# Designing a Three-Helix Binder for a B3-Domain Surface

The target is the TF-B3 domain-containing protein from *Genlisea aurea*; B3 domains are best known as plant DNA-binding modules. The binder is a 79-residue minibinder built from three helices.

Target sequence: MTDPSSASSDNSRRFDRTNLILTKVVKLETKDDLNILRLNATETVTIVGDISPISFPEDEYTRNLTVYDKTNESFHVTLVGEPASDYRNRAFFFTGGWNRFIWYNDLKTGDVIEFYKIKERDEAGRSCYVVNCIKGKNNGQE

Starting binder: MSEEKKELEEVIKKMIKLYKEFIQAGMPEELIKLLSEAIDLYLYVYFNPGKDEEKTKEILEEAKKKYEEFLKAYEKYVQ

This is the structural model for those sequences.
Amino acid sequence: MTDPSSASSDNSRRFDRTNLILTKVVKLETKDDLNILRLNATETVTIVGDISPISFPEDEYTRNLTVYDKTNESFHVTLVGEPASDYRNRAFFFTGGWNRFIWYNDLKTGDVIEFYKIKERDEAGRSCYVVNCIKGKNNGQE
Amino acid sequence: MSEEKKELEEVIKKMIKLYKEFIQAGMPEELIKLLSEAIDLYLYVYFNPGKDEEKTKEILEEAKKKYEEFLKAYEKYVQ
């Protein structure tokens, strides 16, 4: 079935560079890398859209987000800012469903991930993103 | 909110806007990294208002130097 009107209803998840808010080169070098995506403060504030993640560094920061891949499979990830004694030493990372995203999309060191912001929140009120995975030079040859 | 903190917030907002523009334009990773490092330092200064004035001044000087490093790299790239 090639009904044009039916096909156009799914375009809301298209990759539009005006919605591109983050690019990262994937590094899966440690055991932790297989479970978390490390972020710096700038990346974290950009994902969240405000500076709240870096407020009160002595407190744990958490925020639940929804990430989709290009097949529209959903992954419920948690953004964590760990407590720290010093603002400069605060660690930020995705955890939770990020491990499943890595496995489902066969991410490898050298791949590039691009985060595109979706305007609409999901039914749980979570901020939503579509992540495009671009295979590194040597990783597309299975 | 102090005039100093409001001015710093405006600088940070402009730098984050530039950061997103560089990402969207596909600028080199090296340039984006330098800019993000400068932004990180400005963010830390923003959240340390007067608790340790000497450390805050030191970090702000570091932030300004990092931003100048970014500007030099960018000018070299566009020449």
């Amino acid at each position: 079935m090639t009904d044009p009107s039916s096909a156009s209803s799914d375009n809301s998840r298209r990759f539009d560079r005006t919605n591109l808010i983050l690019t990262k080169v994937v590094k899966l070098e440690t055991k932790d890398d297989l479970n978390i995506l490390r972020l710096n403060a700038t990346e974290t504030v950009t994902i969240v859209g405000d500076i709240s993640p870096i407020s009160f560094p002595e407190d744990e920061y958490t925020r639940n987000l929804t990430v989709y891949d290009k097949t529209n499979e959903s992954f419920h990830v948690t953004l964590v800012g760990e407590p720290a004694s010093d603002y400069r030493n605060r660690a930020f990372f995705f955890t939770g469903g990020w491990n499943r995203f890595i496995w489902y999309n066969d991410l490898k060191t050298g791949d590039v991930i691009e985060f595109y912001k979706i305007k609409e929140r999901d039914e749980a009120g979570r901020s939503c993103y579509v992540v495009n995975c671009i295979k590194g030079k040597n990783n597309g040859q299975e | 909110m102090s005039e100093e903190k409001k001015e710093l917030e405006e600088v940070i907002k402009k730098m984050i806007k530039l950061y997103k523009e560089f990402i969207q334009a596909g600028m080199p990773e090296e340039l984006i990294k330098l800019l993000s490092e400068a932004i990180d330092l400005y963010l830390y200064v923003y959240f340390n208002p007067g608790k340790d004035e000497e450390k805050t001044k030191e970090i702000l000087e570091e932030a300004k130097k990092k931003y100048e490093e970014f500007l030099k790299a960018y000018e070299k790239y566009v020449q």

The site poses a mixed chemical problem. The target offers greasy patches (L20, I21 and L22 on one side, V45, I51 and I54 on another), but threonines T42 and T46 lie among them, and R17, R88 and the aromatic Y87 sit toward the edges. A binder has to bury oil without stranding polar groups.

The starting design answers with two helices. On helix 1, I16 packs against V45, Y19 against T42 and T46, and I23 against L20, I21 and L22, while Q24 hydrogen-bonds around T18 and L20. On helix 2, D40 hydrogen-bonds to T42, and L43, Y46 and F47 cover I51, I54 and their neighbors. Helix 3 adds charge pairs, including E62 with R88.

Every structure and every binding effect here is computed, not measured, and may be mistaken. Each round mutates the best design so far, the template, and compares the result with it.

## Round 1: Y19K/G26Q/Y44M

In the template, the binder's Y19 packs on T42 and T46, G26 grazes R17 in passing, and Y44 packs on Y87 and R88. Y19K/G26Q/Y44M, when placed in the template, is predicted to shift binding strongly and unfavorably, so the template stays. The binder settles in a different pose, where K19 pairs with the target's E73 but lies near the like-charged R100. Q26 and M44 find no lasting partner. Swapping an aromatic for a charged chain probably weakens the original packing, though three mutations share the blame.

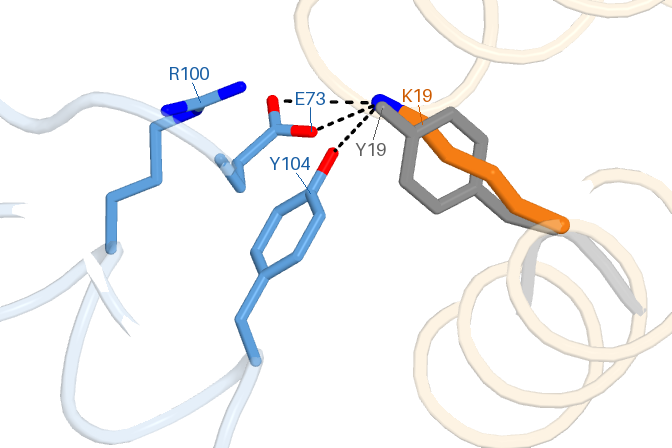
Y19K in orange over the old side chain in gray, with target residues E73, R100 and Y104 in blue; the old binder is laid onto the new pose. The close-ups each come from a single predicted structure, whose polar contacts are dashed; the text goes by what most predictions agree on, which may be fewer bonds.

## Round 2: Y19N

This round changes Y19 alone, again removing the tyrosine that packs on T42 and T46. The Y19N variant is a predicted drop: it binds the target far worse in the model, and the template is kept. The placement is too uncertain to read new contacts. Asparagine is smaller and more polar, so it likely cannot replace the tyrosine's packing.

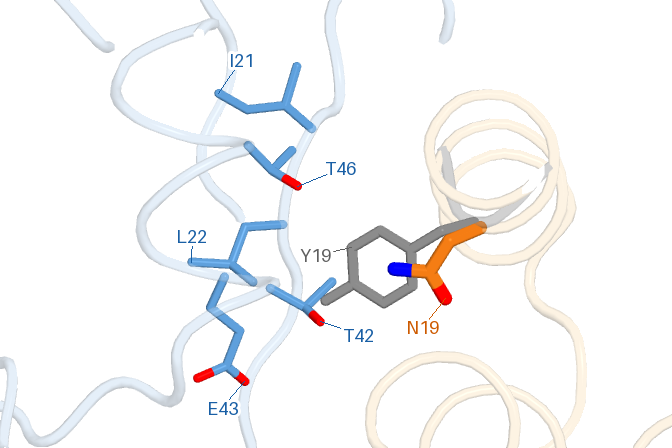
Y19N beside target residues I21, L22, T42, E43 and T46, with the variant laid onto the earlier design's pose.

## Round 3: I23T/N48E

I23 packs on L20, I21 and L22, and its backbone hydrogen-bonds to R17. N48 packs on Y87. Bottom line on I23T/N48E: predicted binding is about unchanged, and the template stands. T23 keeps the backbone bond and the packing on L20 and L22 but loses I21; E48 still packs on Y87, and L43 gains I51. Most of the interface survives, which may be why little changes.

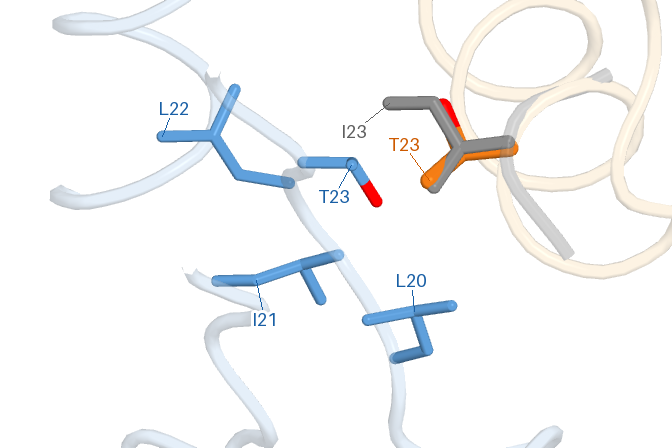
I23T beside target residues L20, I21, L22 and T23.

## Round 4: I23V/E29P

I23 is mutated again, now to a slightly smaller aliphatic, together with E29, which only brushes V25. Introducing I23V/E29P into the binder is predicted to lower its affinity for the target, so the template is retained. Yet V23 keeps every contact of I23, P29 now packs on V25, and S36 gains a hydrogen bond to the target's N40. The contacts do not explain the loss, and the pair cannot be separated.

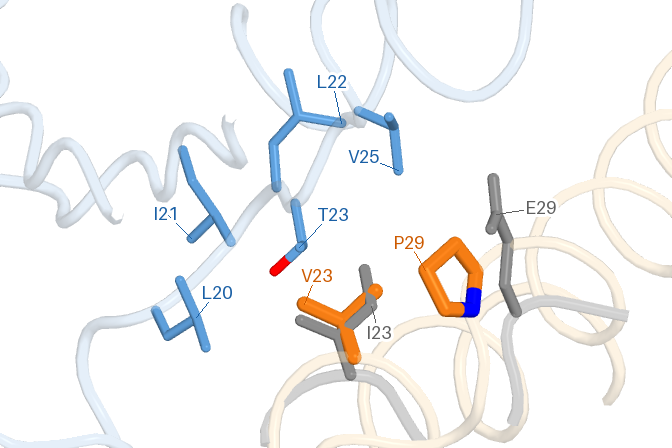
I23V and E29P beside target residues L20, I21, L22, T23 and V25.

## Round 5: I23F/S36N/L43F

Here I23 becomes aromatic. S36, which packs on T42 and bonds to it through its backbone, and L43, which packs on A41 and I54, change too. I23F/S36N/L43F, when placed in the template, is predicted to leave binding about where it was; the template does not change. F23 still covers L20 and L22, N36 still bonds to T42, and F43 spreads over A41, T42, V45, I54 and Y87. Against that, F47 loses Y87 and E62 loses R88. Gains and losses may roughly cancel.

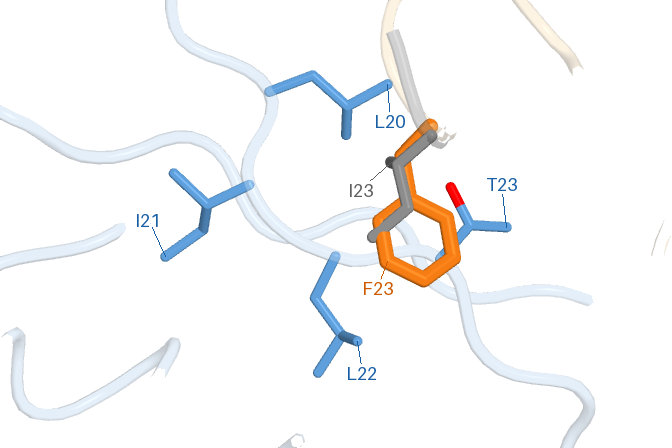
I23F beside target residues L20, I21, L22 and T23.

## Round 6: Y19Q/Y44K/F47Y

Y19 and Y44 are replaced with polar chains, and F47, which packs on I51, I54, S55 and Y87, gains a hydroxyl. The Y19Q/Y44K/F47Y variant is another predicted drop, binding the target far worse in the model; the template is kept. The pose moves: Q19 packs on Y104, Y47 reaches L34, N35, N99 and W103, and K44 has no stable contact. Losing aromatic surface at 19 and 44 may contribute, but no single mutation can be blamed.

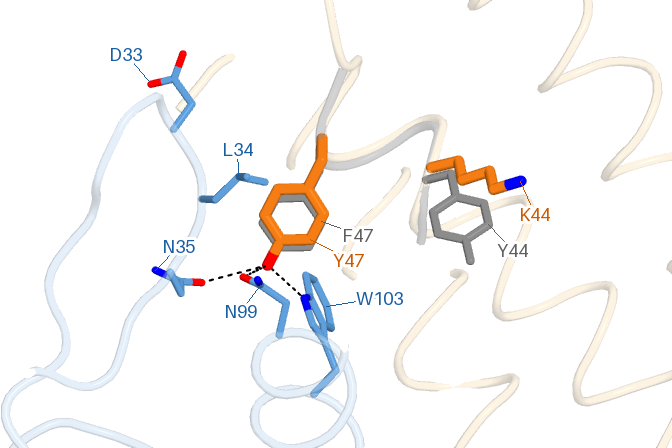
F47Y and Y44K beside target residues D33, L34, N35, N99 and W103, with the old binder laid onto the new pose.

## Round 7: I16T/Y19M/E62Q

I16 packs on V45, Y19 on T42 and T46, and E62 forms a salt bridge with R88. Bottom line on I16T/Y19M/E62Q: much poorer predicted binding, and no change to the template. The model gives no placement reliable enough to describe new contacts. The set trims a greasy chain, removes an aromatic and neutralizes an acid, so the cause stays open.

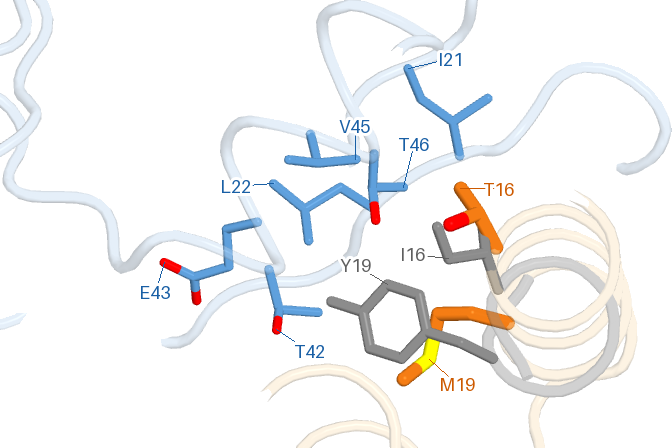
Y19M and I16T beside target residues I21, L22, T42, E43, V45 and T46.

## Round 8: K51R/I59N

K51, in the loop after helix 2, has no lasting target contact, and I59 on helix 3 just grazes R88. Introducing K51R/I59N into the binder is predicted to raise its affinity for the target, and this variant becomes the template. Neither new residue gains a firm contact, though S36 now hydrogen-bonds to N40. That same bond appeared in round 4 without a benefit, so the contacts leave the improvement unexplained.

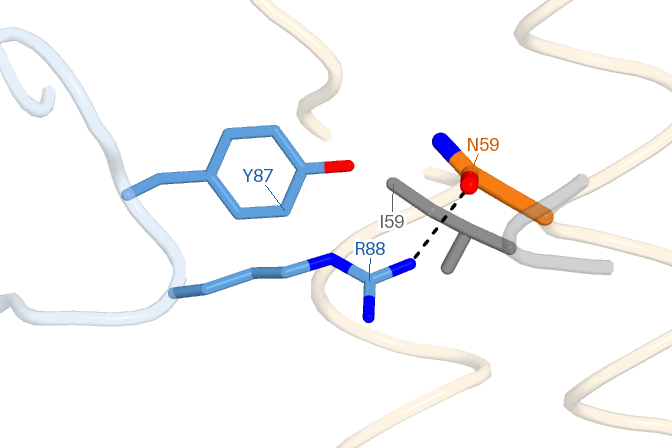
I59N beside target residues Y87 and R88.

## Round 9: D40N

The binder's D40 packs on the target's N40 and hydrogen-bonds to T42 through both side chain and backbone. D40N, when placed in the template, is predicted to shift binding unfavorably, and it is not carried forward. N40 in the binder keeps those contacts and adds a bond to the backbone of A41. What disappears is the negative charge, which may matter here, but the contacts alone do not show why.

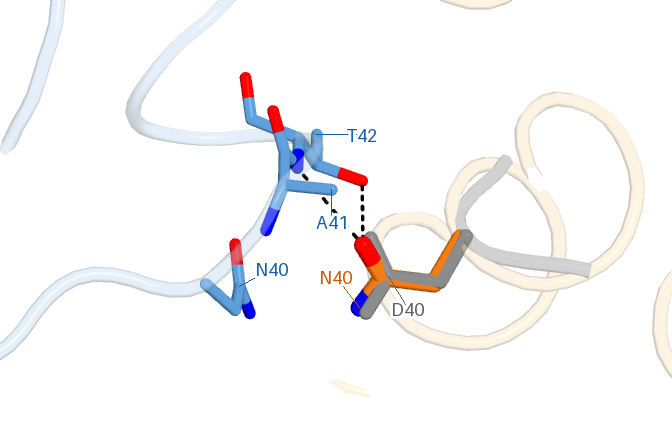
D40N beside target residues N40, A41 and T42.

## Round 10: Y46H

Y46 packs on I51. The Y46H variant is a predicted drop that binds the target far worse in the model, so the template remains. H46 hardly reaches I51. A smaller, more polar ring is probably a poor cover for an isoleucine.

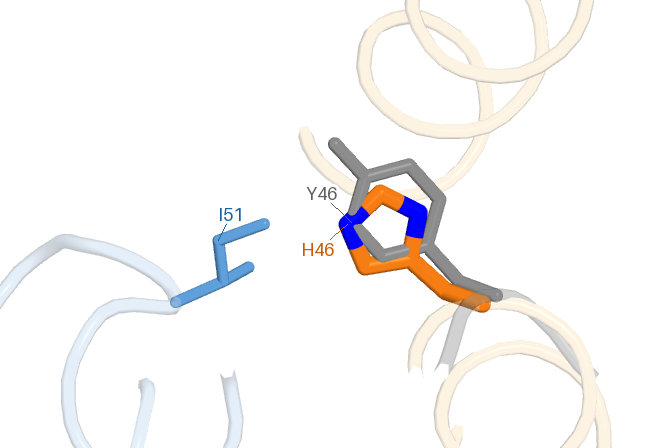
Y46H beside target residue I51.

## Round 11: E9G

E9, on helix 1, makes only slight contact with I51. Bottom line on E9G: much poorer predicted binding, with the template unchanged. G9 has no lasting contact, but little was there to lose. Glycine is a poor helix former, so the damage may lie in the helix itself.

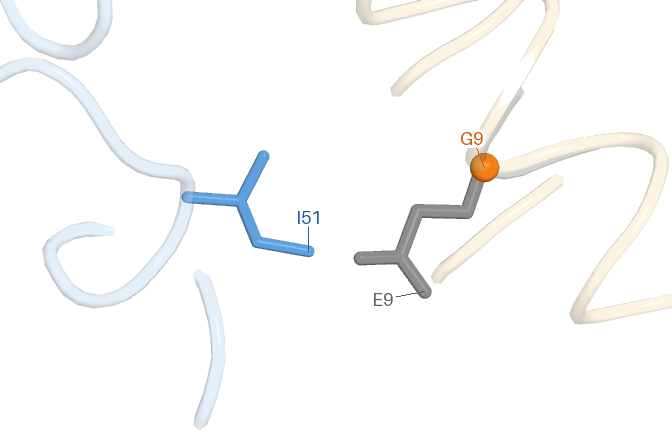
E9G beside target residue I51.

## Round 12: D40E/Y44R/N48L

D40 bonds to T42, while Y44 packs on Y87 and R88, and N48 on Y87. Introducing D40E/Y44R/N48L into the binder is predicted to lower its affinity for the target; the template is retained. E40 keeps side-chain bonds to T42 but loses the backbone one. R44 still packs on Y87 and R88, L48 contacts nothing steadily, and E62 loses its salt bridge with R88. R44 brings a positive charge near R88, a plausible but unisolated cost.

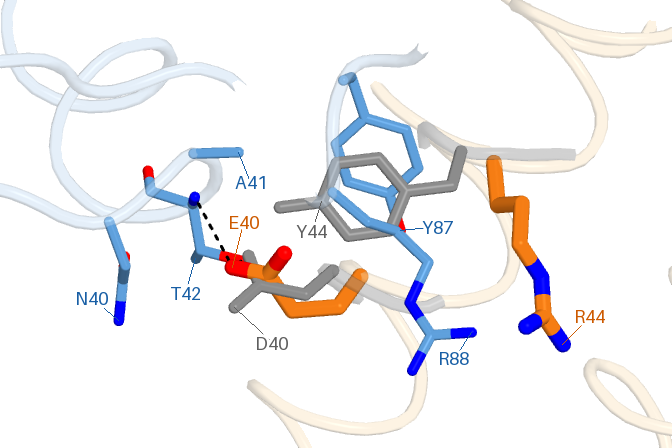
D40E and Y44R beside target residues N40, A41, T42, Y87 and R88.

## Round 13: K20Y

K20 packs on I21 and T46. K20Y, when placed in the template, is predicted to shift binding strongly and unfavorably, and it is dropped. Y20 keeps both contacts and even adds a hydrogen bond to the backbone of T46, so the visible interface does not account for the result.

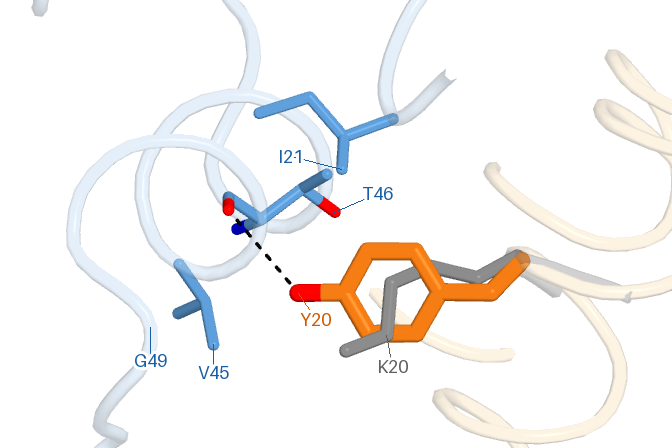
K20Y beside target residues I21, V45, T46 and G49.

## Round 14: K20R/Y46F/E62H

K20 packs on I21 and T46, Y46 on I51, and E62 pairs with R88. The K20R/Y46F/E62H variant is a predicted drop, with far worse modelled binding, and the template holds. R20 keeps only T46, F46 still packs on I51, and H62 has no lasting partner. Losing the acid opposite R88 is one likely cost among three changes.

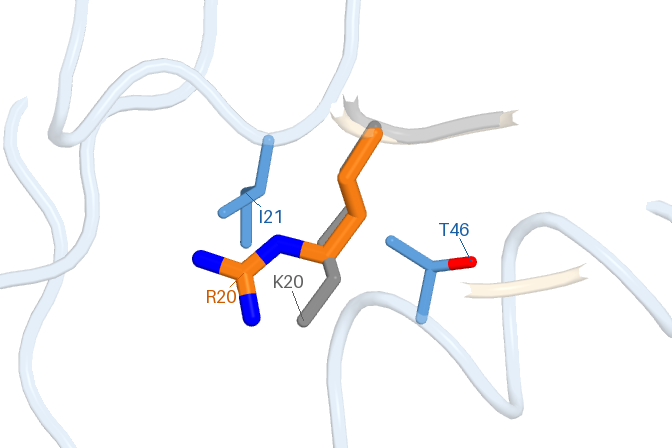
K20R beside target residues I21 and T46.

## Round 15: F47A

F47 now packs on I51, I54 and S55. Bottom line on F47A: improved predicted binding, and the variant becomes the template. A47 only skims I54, P57 and Y87, while Y46 gains packing on I54. The large ring appears dispensable here, perhaps because a smaller residue gives its neighbor room.

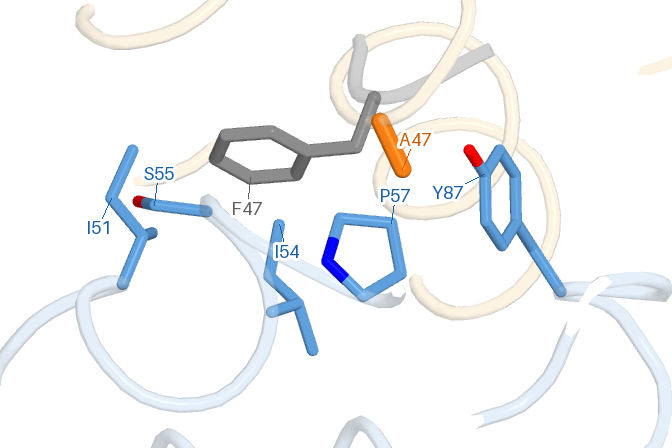
F47A beside target residues I51, I54, S55, P57 and Y87.

## Round 16: E9R/Y19N

E9 now packs on I51, and Y19 on L22, T42 and T46. Introducing E9R/Y19N into the binder is predicted to lower its affinity for the target, so the template stays. R9 still packs on I51, but N19 barely meets T42, and I23 loses I21 and L22. As in round 2, the small polar asparagine probably gives up needed packing.

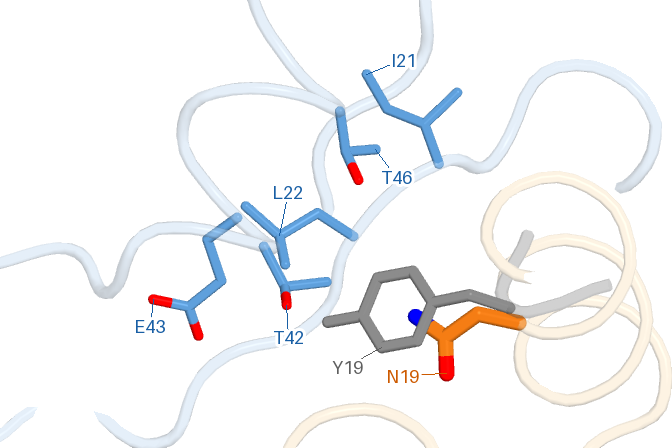
Y19N beside target residues I21, L22, T42, E43 and T46.

## Round 17: N48A/P49R/K55Y

N48 packs on Y87; P49 and K55 have no steady target contact. N48A/P49R/K55Y, when placed in the template, is predicted to shift binding favorably, and it becomes the template. A48 still packs on Y87, R49 stays free, and Y55 packs on Y87 and hydrogen-bonds to R88. An aromatic with a polar hydroxyl plausibly suits that pair, but the three mutations are not separated.

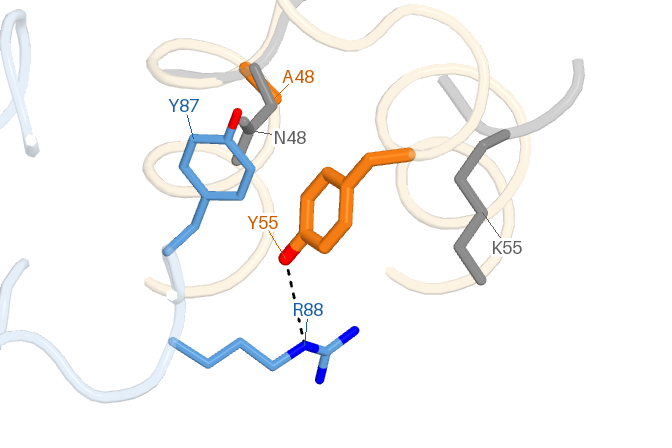
K55Y and N48A beside target residues Y87 and R88.

## Round 18: E29D

E29 only brushes V25. The E29D variant shows no clear predicted gain or loss, and the template is unchanged. D29 loses that faint touch but keeps the negative charge, consistent with a position that contributes little directly.

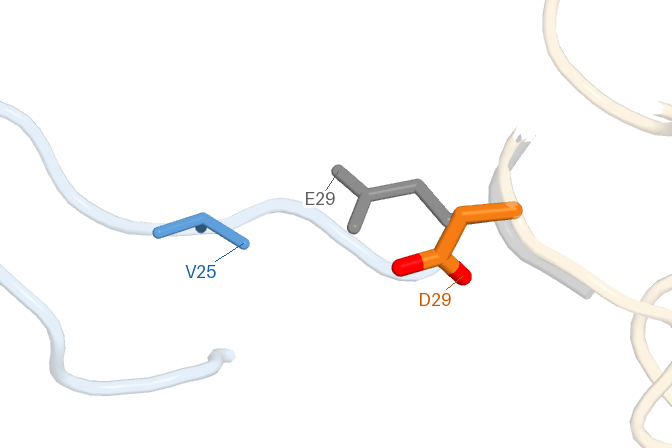
E29D beside target residue V25.

## The final design

The best design is the round 17 variant, carrying F47A/N48A/P49R/K51R/K55Y/I59N relative to the start. Its predicted binding is far better than the starting design's.

Final binder: MSEEKKELEEVIKKMIKLYKEFIQAGMPEELIKLLSEAIDLYLYVYAARGRDEEYTKENLEEAKKKYEEFLKAYEKYVQ

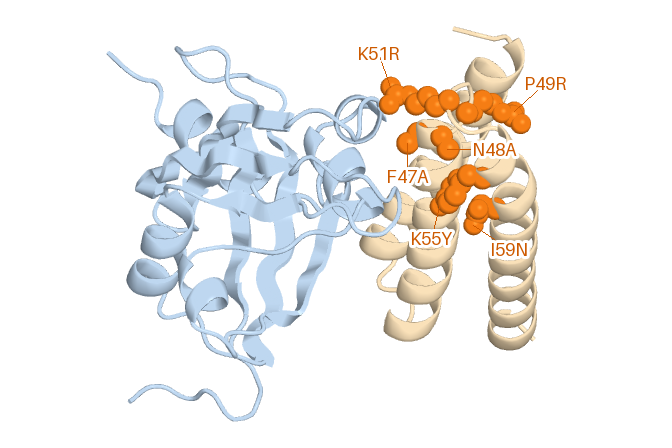
The whole final complex, with the target in pale blue, the binder in pale orange, and side chains that differ from the start as orange spheres.

## What this target wants from a binder

The predictions favor a large aromatic at binder position 19, against L22, T42 and T46. Asparagine alone fails there, and lysine, glutamine and methionine all appear in failing combinations. Position 46 favors tyrosine over I51 and I54: histidine alone is much worse, while phenylalanine is unresolved because it came with other changes.

Aspartate is favored at 40, facing T42. Asparagine alone is worse, and glutamate did poorly in company. Lysine is favored at 20 over tyrosine, for reasons the contacts do not reveal. Position 23 seems more tolerant, since threonine and phenylalanine both sit in combinations that hold steady.

Around Y87 and R88, the predictions favor small residues at 47 and perhaps 48, with tyrosine at 55 and asparagine at 59. In the final model, Y55 and N59 both hydrogen-bond to R88, and E62 keeps its salt bridge. Only F47A is isolated as a gain; the others share credit with their companions. R51 also pairs with E58 in the final model, though its own contribution is untested.

The clearest things to avoid are a small polar residue at 19, histidine at 46 and glycine at 9. Removing the acid at 62 looks risky, but it was never tested alone. Contacts are a useful guide here, not a verdict: K20Y keeps its contacts and is still predicted to do far worse.